Biochemist: A glutamate flanked by an aspartate stands out on this target, a C-type lysozyme inhibitor domain-containing protein from Hyphomicrobiales.

The target is: MAVLTLVCGCVDEPKRAPAPAVTNVAAAPSVAGVYDCAEDGRIQVDLTGAGIRVTEADGSVLELPASPPGQQTRFGEGVSAIVIEGREALYMRGRREPWTCTR

The starting antibody Fv is: VH: EVQLVESGGGLVQPGGSLRLSCAASGFTSTLDGTHWVRQAPGKGLEWVASIWPALDSTYYADSVKGRFTISADTSKNTAYLQMNSLRAEDTAVYYCARKYGGSGGGNLDYWGQGTLVTVSS VL: DIQMTQSPSSLSASVGDRVTITCRASQSISSYLAWYQQKPGKAPKLLIYSASSLQSGVPSRFSGSRSGTDFTLTISSLQPEDFATYYCQQYDDKVSYTFGQGTKVEIK

This is the structural model for those sequences.
Amino acid sequence: MAVLTLVCGCVDEPKRAPAPAVTNVAAAPSVAGVYDCAEDGRIQVDLTGAGIRVTEADGSVLELPASPPGQQTRFGEGVSAIVIEGREALYMRGRREPWTCTR
Amino acid sequence: EVQLVESGGGLVQPGGSLRLSCAASGFTSTLDGTHWVRQAPGKGLEWVASIWPALDSTYYADSVKGRFTISADTSKNTAYLQMNSLRAEDTAVYYCARKYGGSGGGNLDYWGQGTLVTVSS
Amino acid sequence: DIQMTQSPSSLSASVGDRVTITCRASQSISSYLAWYQQKPGKAPKLLIYSASSLQSGVPSRFSGSRSGTDFTLTISSLQPEDFATYYCQQYDDKVSYTFGQGTKVEIK
């Protein structure tokens, strides 16, 4: 997104604002892409409407909602999460050790 | 270059408390985990605790659960180990360590020089 | 919990010798195994990660290998600076980072 929602470019994004519609044009760089997790392989990260999709090298997929909603740096549900900061990501799936990844 | 400096070690009686600090300097990431590893005199290495502040995740060795608490202040680039109910077997040099870069966790490539904790009557 | 059984506890060797140190995990840890070198009064130094990957700046005489749950550190031609204690460490499970008990490599 940020964000979101609501219409014609005249609305608000926050301290950073957004739009009248649910249409949003994010000015910030996209977090989507391929992240290199070194010895753990690579993951593909794609943004979804309310969250993120992580695809691991073996094809397994994990979808996580933005937590909190309305931002693109933190996604989580239950014991799984991904935090993205710049070109780095910290990815935790279940009780597995967190993977440190970079794009 | 990343540097880690431990502090807060000293002599304490059984049942006492100490708080160790691990201050990091140089280029670091707020996503990094910080780990404490201890070594009793003349003995091997024993992992104690880990924290990933960005995930609000902490883990402890069974030997210290309920007595030690790991925490971090990311604004000061510092991790802490609060040690309560100390016992003679907690006597050790305490190292903090971090993993650098995009490798999986656990392969600790940066270590401090350690701080000595002595638990003695 | 995952136990790491390291052997031998100590060995004596001469400069130029080939040295092997073994570490066995009590269950599968995939290749999530590191080797460290520690000299007296110093912090450990990472040598090998991912069972066989050489850390940057570590001489090529060090190598690691895996066969199932058995892991080996090899020093192909021992140098004077290699007299130290070596530790293996598993990092497969986020609830512990179990170390082997160490192997002291002593001069002859």

Structural biologist: That is target E39, near a hydrophobic patch around target L90. Every structure and outcome here is computed rather than measured. Numbering runs sequentially along each chain; binder residues carry VH or VL, and the rest are the target's.

Biochemist: Should I expect VL Y49W with VL S50A to change binding?

Structural biologist: No, predicted binding is about the same. VL W49 rests against E39, which the tyrosine only grazes, and VL A50 keeps the serine's packing there. The starting design remains the baseline.

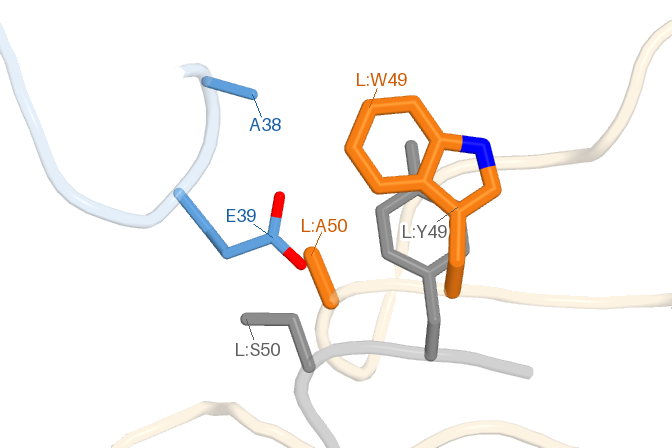
VL Y49W and VL S50A near A38 and E39, with old side chains gray, new ones orange and target residues blue. These views use one predicted model apiece and draw its polar contacts as dashes; the text counts only contacts that most of the models share.

Biochemist: Which binds more tightly, VH K99R with VH N107Q or the baseline?

Structural biologist: Neither; the predictions look equivalent, so the baseline stays. VH R99 and VH D32 gain hydrogen bonds to T100, while VH Q107 loses a faint E39 contact. The added bonds bring no evident benefit.

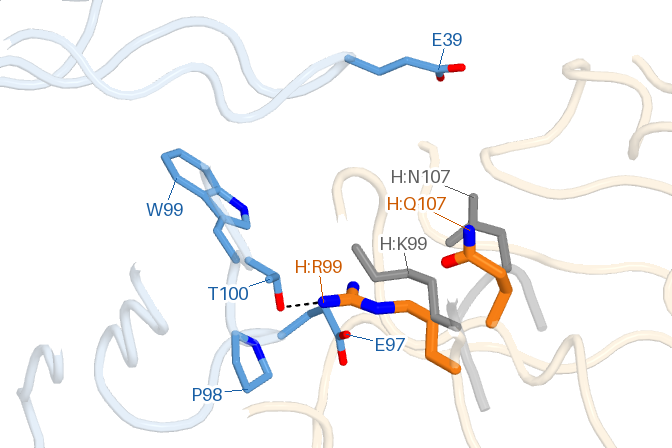
VH K99R and VH N107Q near E39, E97 and T100.

Biochemist: Is VH S103M with VH N107D stronger or weaker?

Structural biologist: Weaker, as modelled. Methionine reaches D36, but VH D107 and VL S50 lose touch with E39. An added carboxylate may be unwelcome near that glutamate.

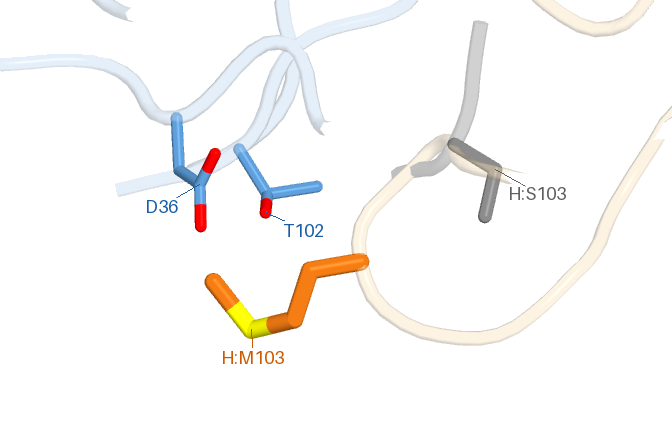
VH S103M near D36 and T102, with the old binder overlaid on the new pose.

Biochemist: Does VH G101A with VL D92G alter binding?

Structural biologist: Yes, for the better in the prediction, and both replacements enter the baseline. Alanine's methyl packs against T100, which glycine only skims. VL G92 brushes R95 and R96, and VL Y32 gains contacts with R96 and W99. Filling a small gap and shedding a negative charge could each help.

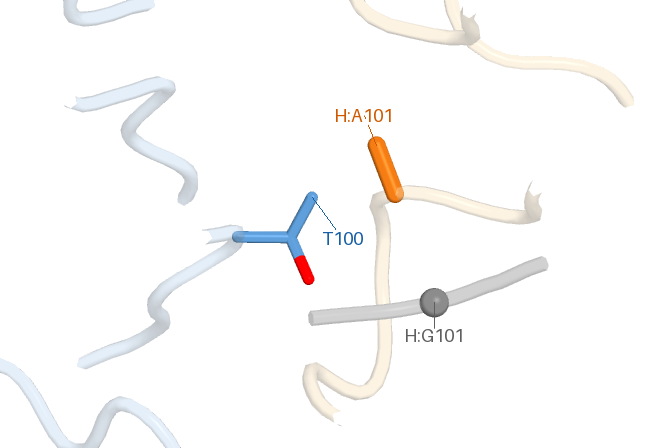
VH G101A beside T100, with the old binder overlaid on the new pose.

Biochemist: Compare VH L31F plus VL Y32D with that baseline. Which holds tighter?

Structural biologist: The baseline is predicted to. Phenylalanine covers much the same patch as leucine, though VH T30 loses its E85 bond. VL D32 gives up tyrosine's hydrogen bonds to D40 and W99 and sits close to D40, probably repelling it.

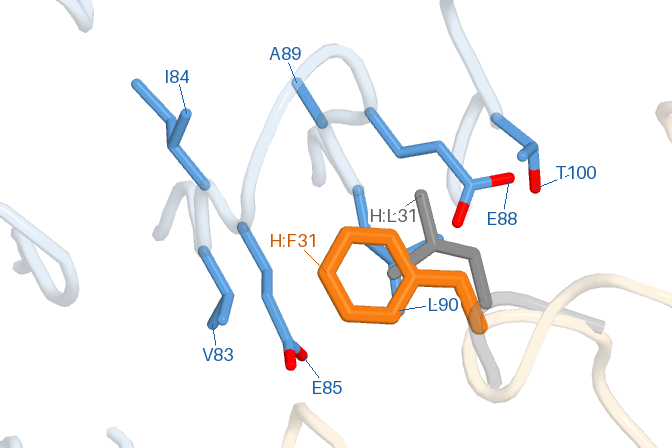
VH L31F near V83, E85 and L90, with the old binder overlaid on the new pose.

Biochemist: Is VH S103R with VL Y32R a stronger binder or a weaker one?

Structural biologist: A stronger one by prediction, and both are carried forward. VL R32 trades tyrosine's contacts for a D40 salt bridge and packing against E39. VH R103 merely grazes T102, but VH G105 gains backbone bonds to T100, while VL D93 loses its R95 salt bridge. Matching the acidic pair plausibly helps, though neither arginine is tested alone.

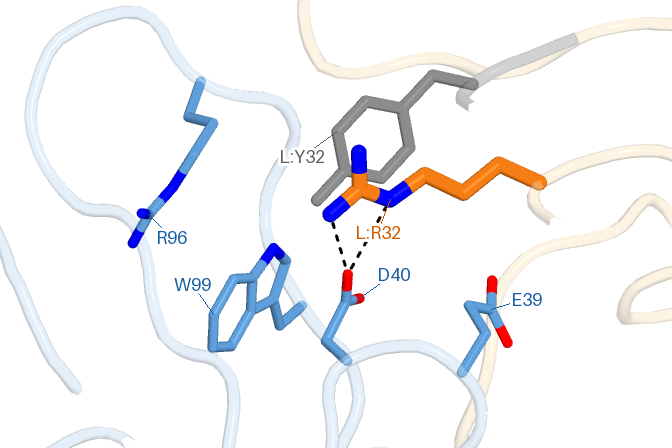
VL Y32R among E39, D40, R96 and W99.

Biochemist: Should VH T30S with VL V95P leave binding intact or change it?

Structural biologist: It is expected to stay intact, and the baseline stands. Serine preserves threonine's hydrogen bond to E85. Proline loosens valine's contact with E97, at no apparent net cost.

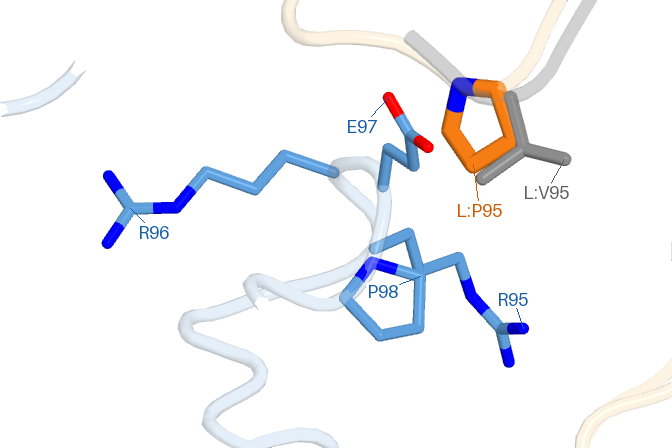
VL V95P near R95, R96, E97 and P98.

Biochemist: Which binds better, the baseline or VH L31R with VL R32L?

Structural biologist: The baseline, by a large predicted margin. VH R31 forms a salt bridge with E85 but retains only L90 from leucine's packing. VL L32 loses the D40 bridge, the pose moves, and VH S29 and VH T30 lose their hydrogen bonds. Each site seems to receive chemistry better suited to the other.

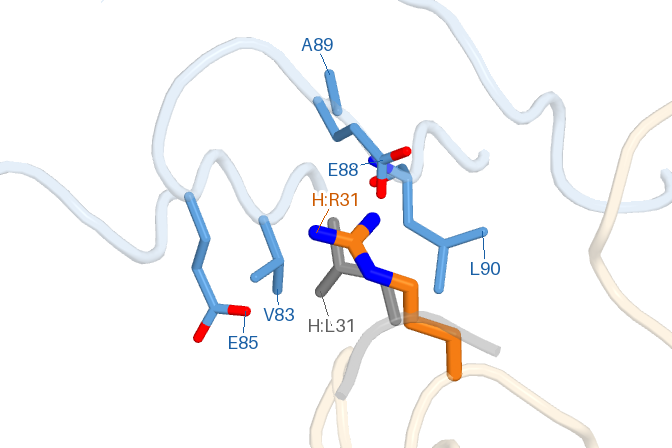
VH L31R near V83, E85, E88 and L90.

Biochemist: Stronger or weaker with VH S29T and VH L55R?

Structural biologist: Far weaker, as computed. In the baseline, VH S29 bonds to E88 and VH L55 lies against L90, M92 and P98. Arginine may suit that greasy surface poorly, but the variant cannot be placed reliably, so its contacts offer no explanation.

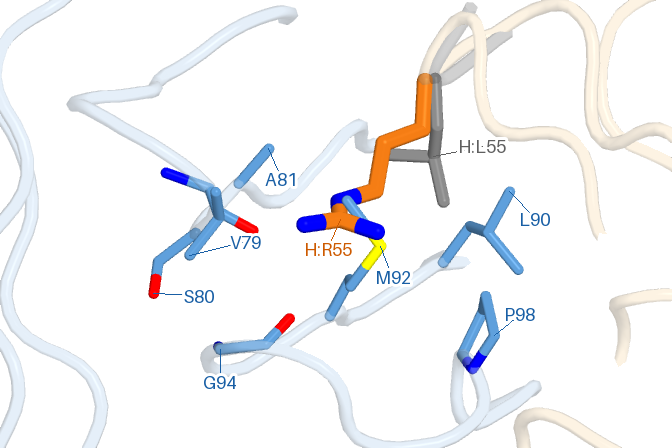
VH L55R near L90, M92 and P98, with the variant overlaid on the earlier pose.

Biochemist: Would VH W52Y with VL Y91G affect binding?

Structural biologist: Yes, predicted binding worsens. VH Y52 still meets L90 and P98, as tryptophan does. VL G91, however, has no ring or hydroxyl to hold E39, which looks the likelier cause. Packing against T100 also goes.

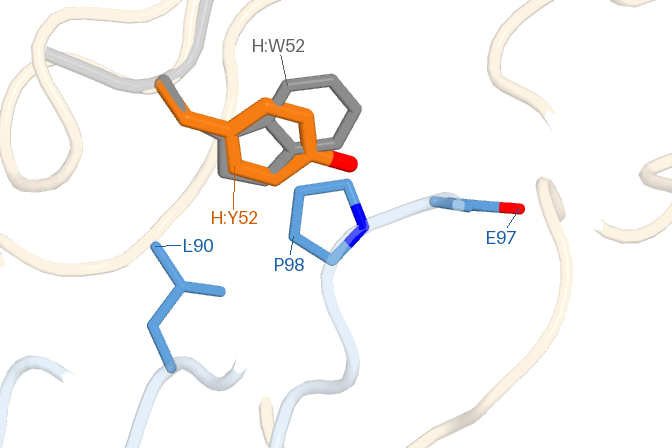
VH W52Y beside L90, E97 and P98.

Biochemist: Between VH L31P plus VL Y91M and the baseline, which is tighter?

Structural biologist: The baseline, by far, in the predictions. Proline abandons leucine's patch around L90, and VH S29 loses its E88 bond, perhaps because the loop is distorted. Methionine lies against E97 instead of bonding to E39.

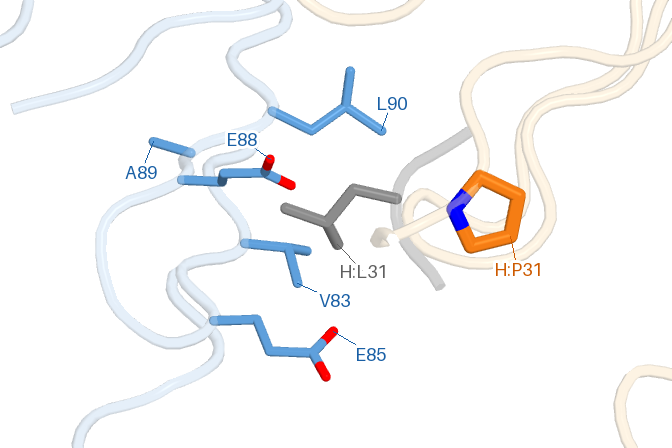
VH L31P near V83, E85, E88 and L90.

Biochemist: Which describes VH G105Y with VL Y91L, stronger or weaker?

Structural biologist: Weaker, as modelled. VH Y105 meets E39 and D40 but forfeits glycine's backbone bonds to T100, while VL L91 cannot supply the E39 hydrogen bond. The new packing apparently fails to compensate.

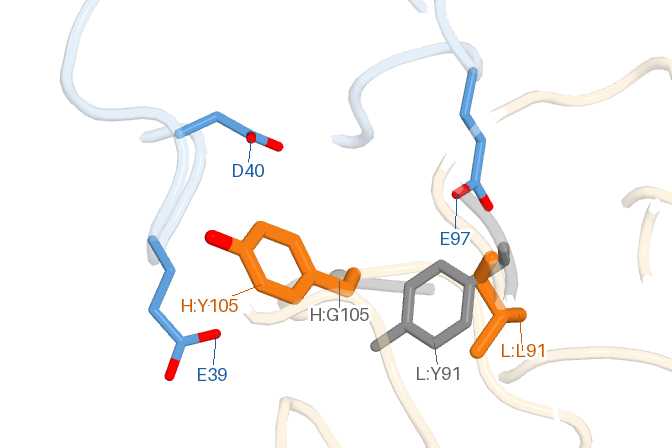
VH G105Y and VL Y91L near E39, D40 and E97, with the old binder overlaid on the new pose.

Biochemist: Should I expect a change from VH A54D with VH Y59D?

Structural biologist: Yes, a predicted change for the worse. VH D54 keeps the backbone bond to R74 and touches V83, but its charge approaches E85, suggesting repulsion. VH D59 loses tyrosine's glancing contacts, the binder repositions, and VH G105 lets go of T100.

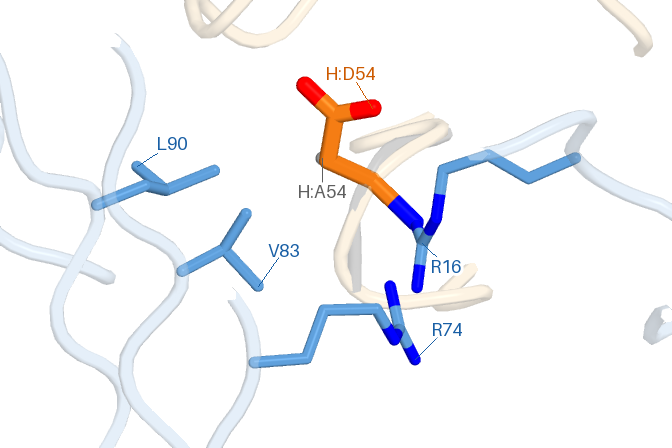
VH A54D near R74, V83 and L90.

Biochemist: Which holds tighter, VL S31I with VL Y91M or the baseline?

Structural biologist: The baseline is expected to. Isoleucine adds packing against E39, but methionine scarcely reaches it, and the hydrogen bonds from VL Y91 and VL S50 disappear. That glutamate seems to need polar partners.

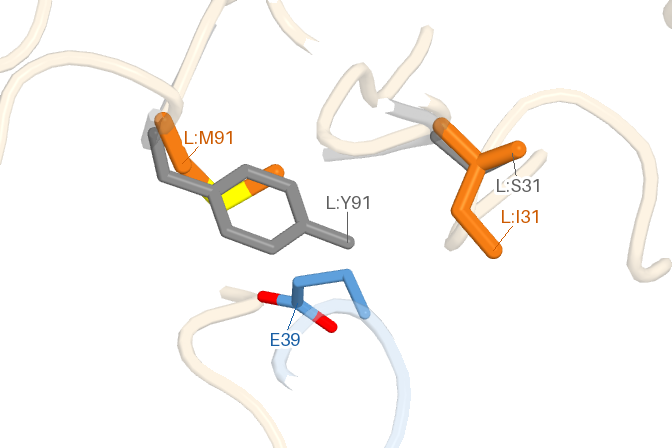
VL Y91M and VL S31I around E39, with the old binder overlaid on the new pose.

Biochemist: Is VH G106L with VL Y97M stronger or weaker?

Structural biologist: Weaker, by prediction. Leucine exchanges glycine's backbone bond to E39 for contact with E97, while methionine loses tyrosine's hydrogen bond and packing at E97. The pose changes and T100 contacts go, possibly through crowding of the loop.

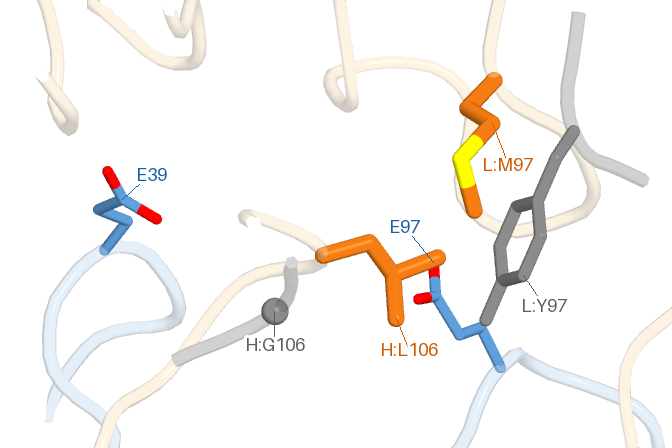
VH G106L and VL Y97M near E39 and E97.

Biochemist: Does VH L55I with VH G105L leave binding as it is?

Structural biologist: No, computed binding declines. Isoleucine extends leucine's contacts to A81 and V83, but VH L105 loses the T100 bonds, and VH G106 its E39 bond. As in the VH G105Y round, a bulky side chain may prevent the backbone's close approach.

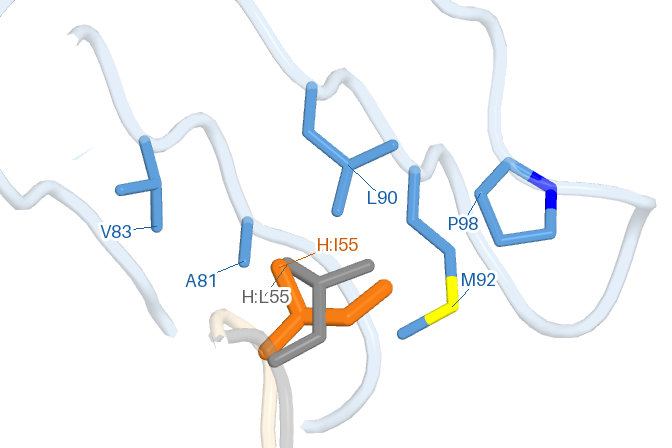
VH L55I among A81, V83, L90, M92 and P98.

Biochemist: Set VH L55Q plus VH G102A against the baseline. Which binds more tightly?

Structural biologist: The baseline, by a wide predicted margin. Glutamine loses P98 and lays a polar amide against V83, L90 and M92. VH A102, like glycine, hardly touches the target, yet the binder shifts and the VH G105 bonds to T100 vanish. Mismatched polarity or reduced loop flexibility could be responsible.

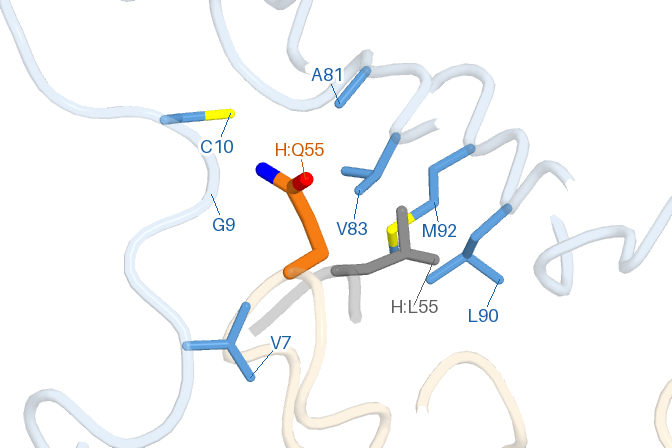
VH L55Q near V83, L90 and M92, with the old binder overlaid on the new pose.

Biochemist: Which design comes out best overall?

Structural biologist: The one carrying VH G101A, VH S103R, VL Y32R and VL D92G. It is predicted to bind better than the start, with a confidently modelled interface.

Its sequence is: VH: EVQLVESGGGLVQPGGSLRLSCAASGFTSTLDGTHWVRQAPGKGLEWVASIWPALDSTYYADSVKGRFTISADTSKNTAYLQMNSLRAEDTAVYYCARKYAGRGGGNLDYWGQGTLVTVSS VL: DIQMTQSPSSLSASVGDRVTITCRASQSISSRLAWYQQKPGKAPKLLIYSASSLQSGVPSRFSGSRSGTDFTLTISSLQPEDFATYYCQQYGDKVSYTFGQGTKVEIK

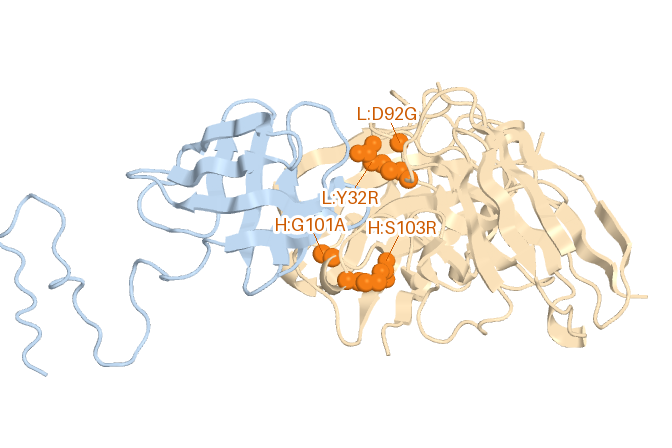
The whole final complex, with the target pale blue, the binder pale orange and side chains differing from the start as orange spheres.

Biochemist: So what does this target want from a binder?

Structural biologist: Replacements come in pairs, so individual preferences are inferred. At E39 and D40, the predictions favor positive charge and hydrogen-bond donors: VL R32, VL Y91 and VL S50. VL Y97 similarly serves E97. The patch around L90 suits the hydrophobic VH L31, VH W52 and VH L55, with small hydroxyl residues at VH positions 29 and 30 bonding to its acidic rim. Near T100, they favor small residues: VH A101 for packing, and VH G105 and VH G106 for backbone bonds to T100 and E39.

They disfavor carboxylates near the target's acids, charged or polar replacements for those leucines, bulk at those glycines, and giving up hydrogen bonds merely to touch more surface.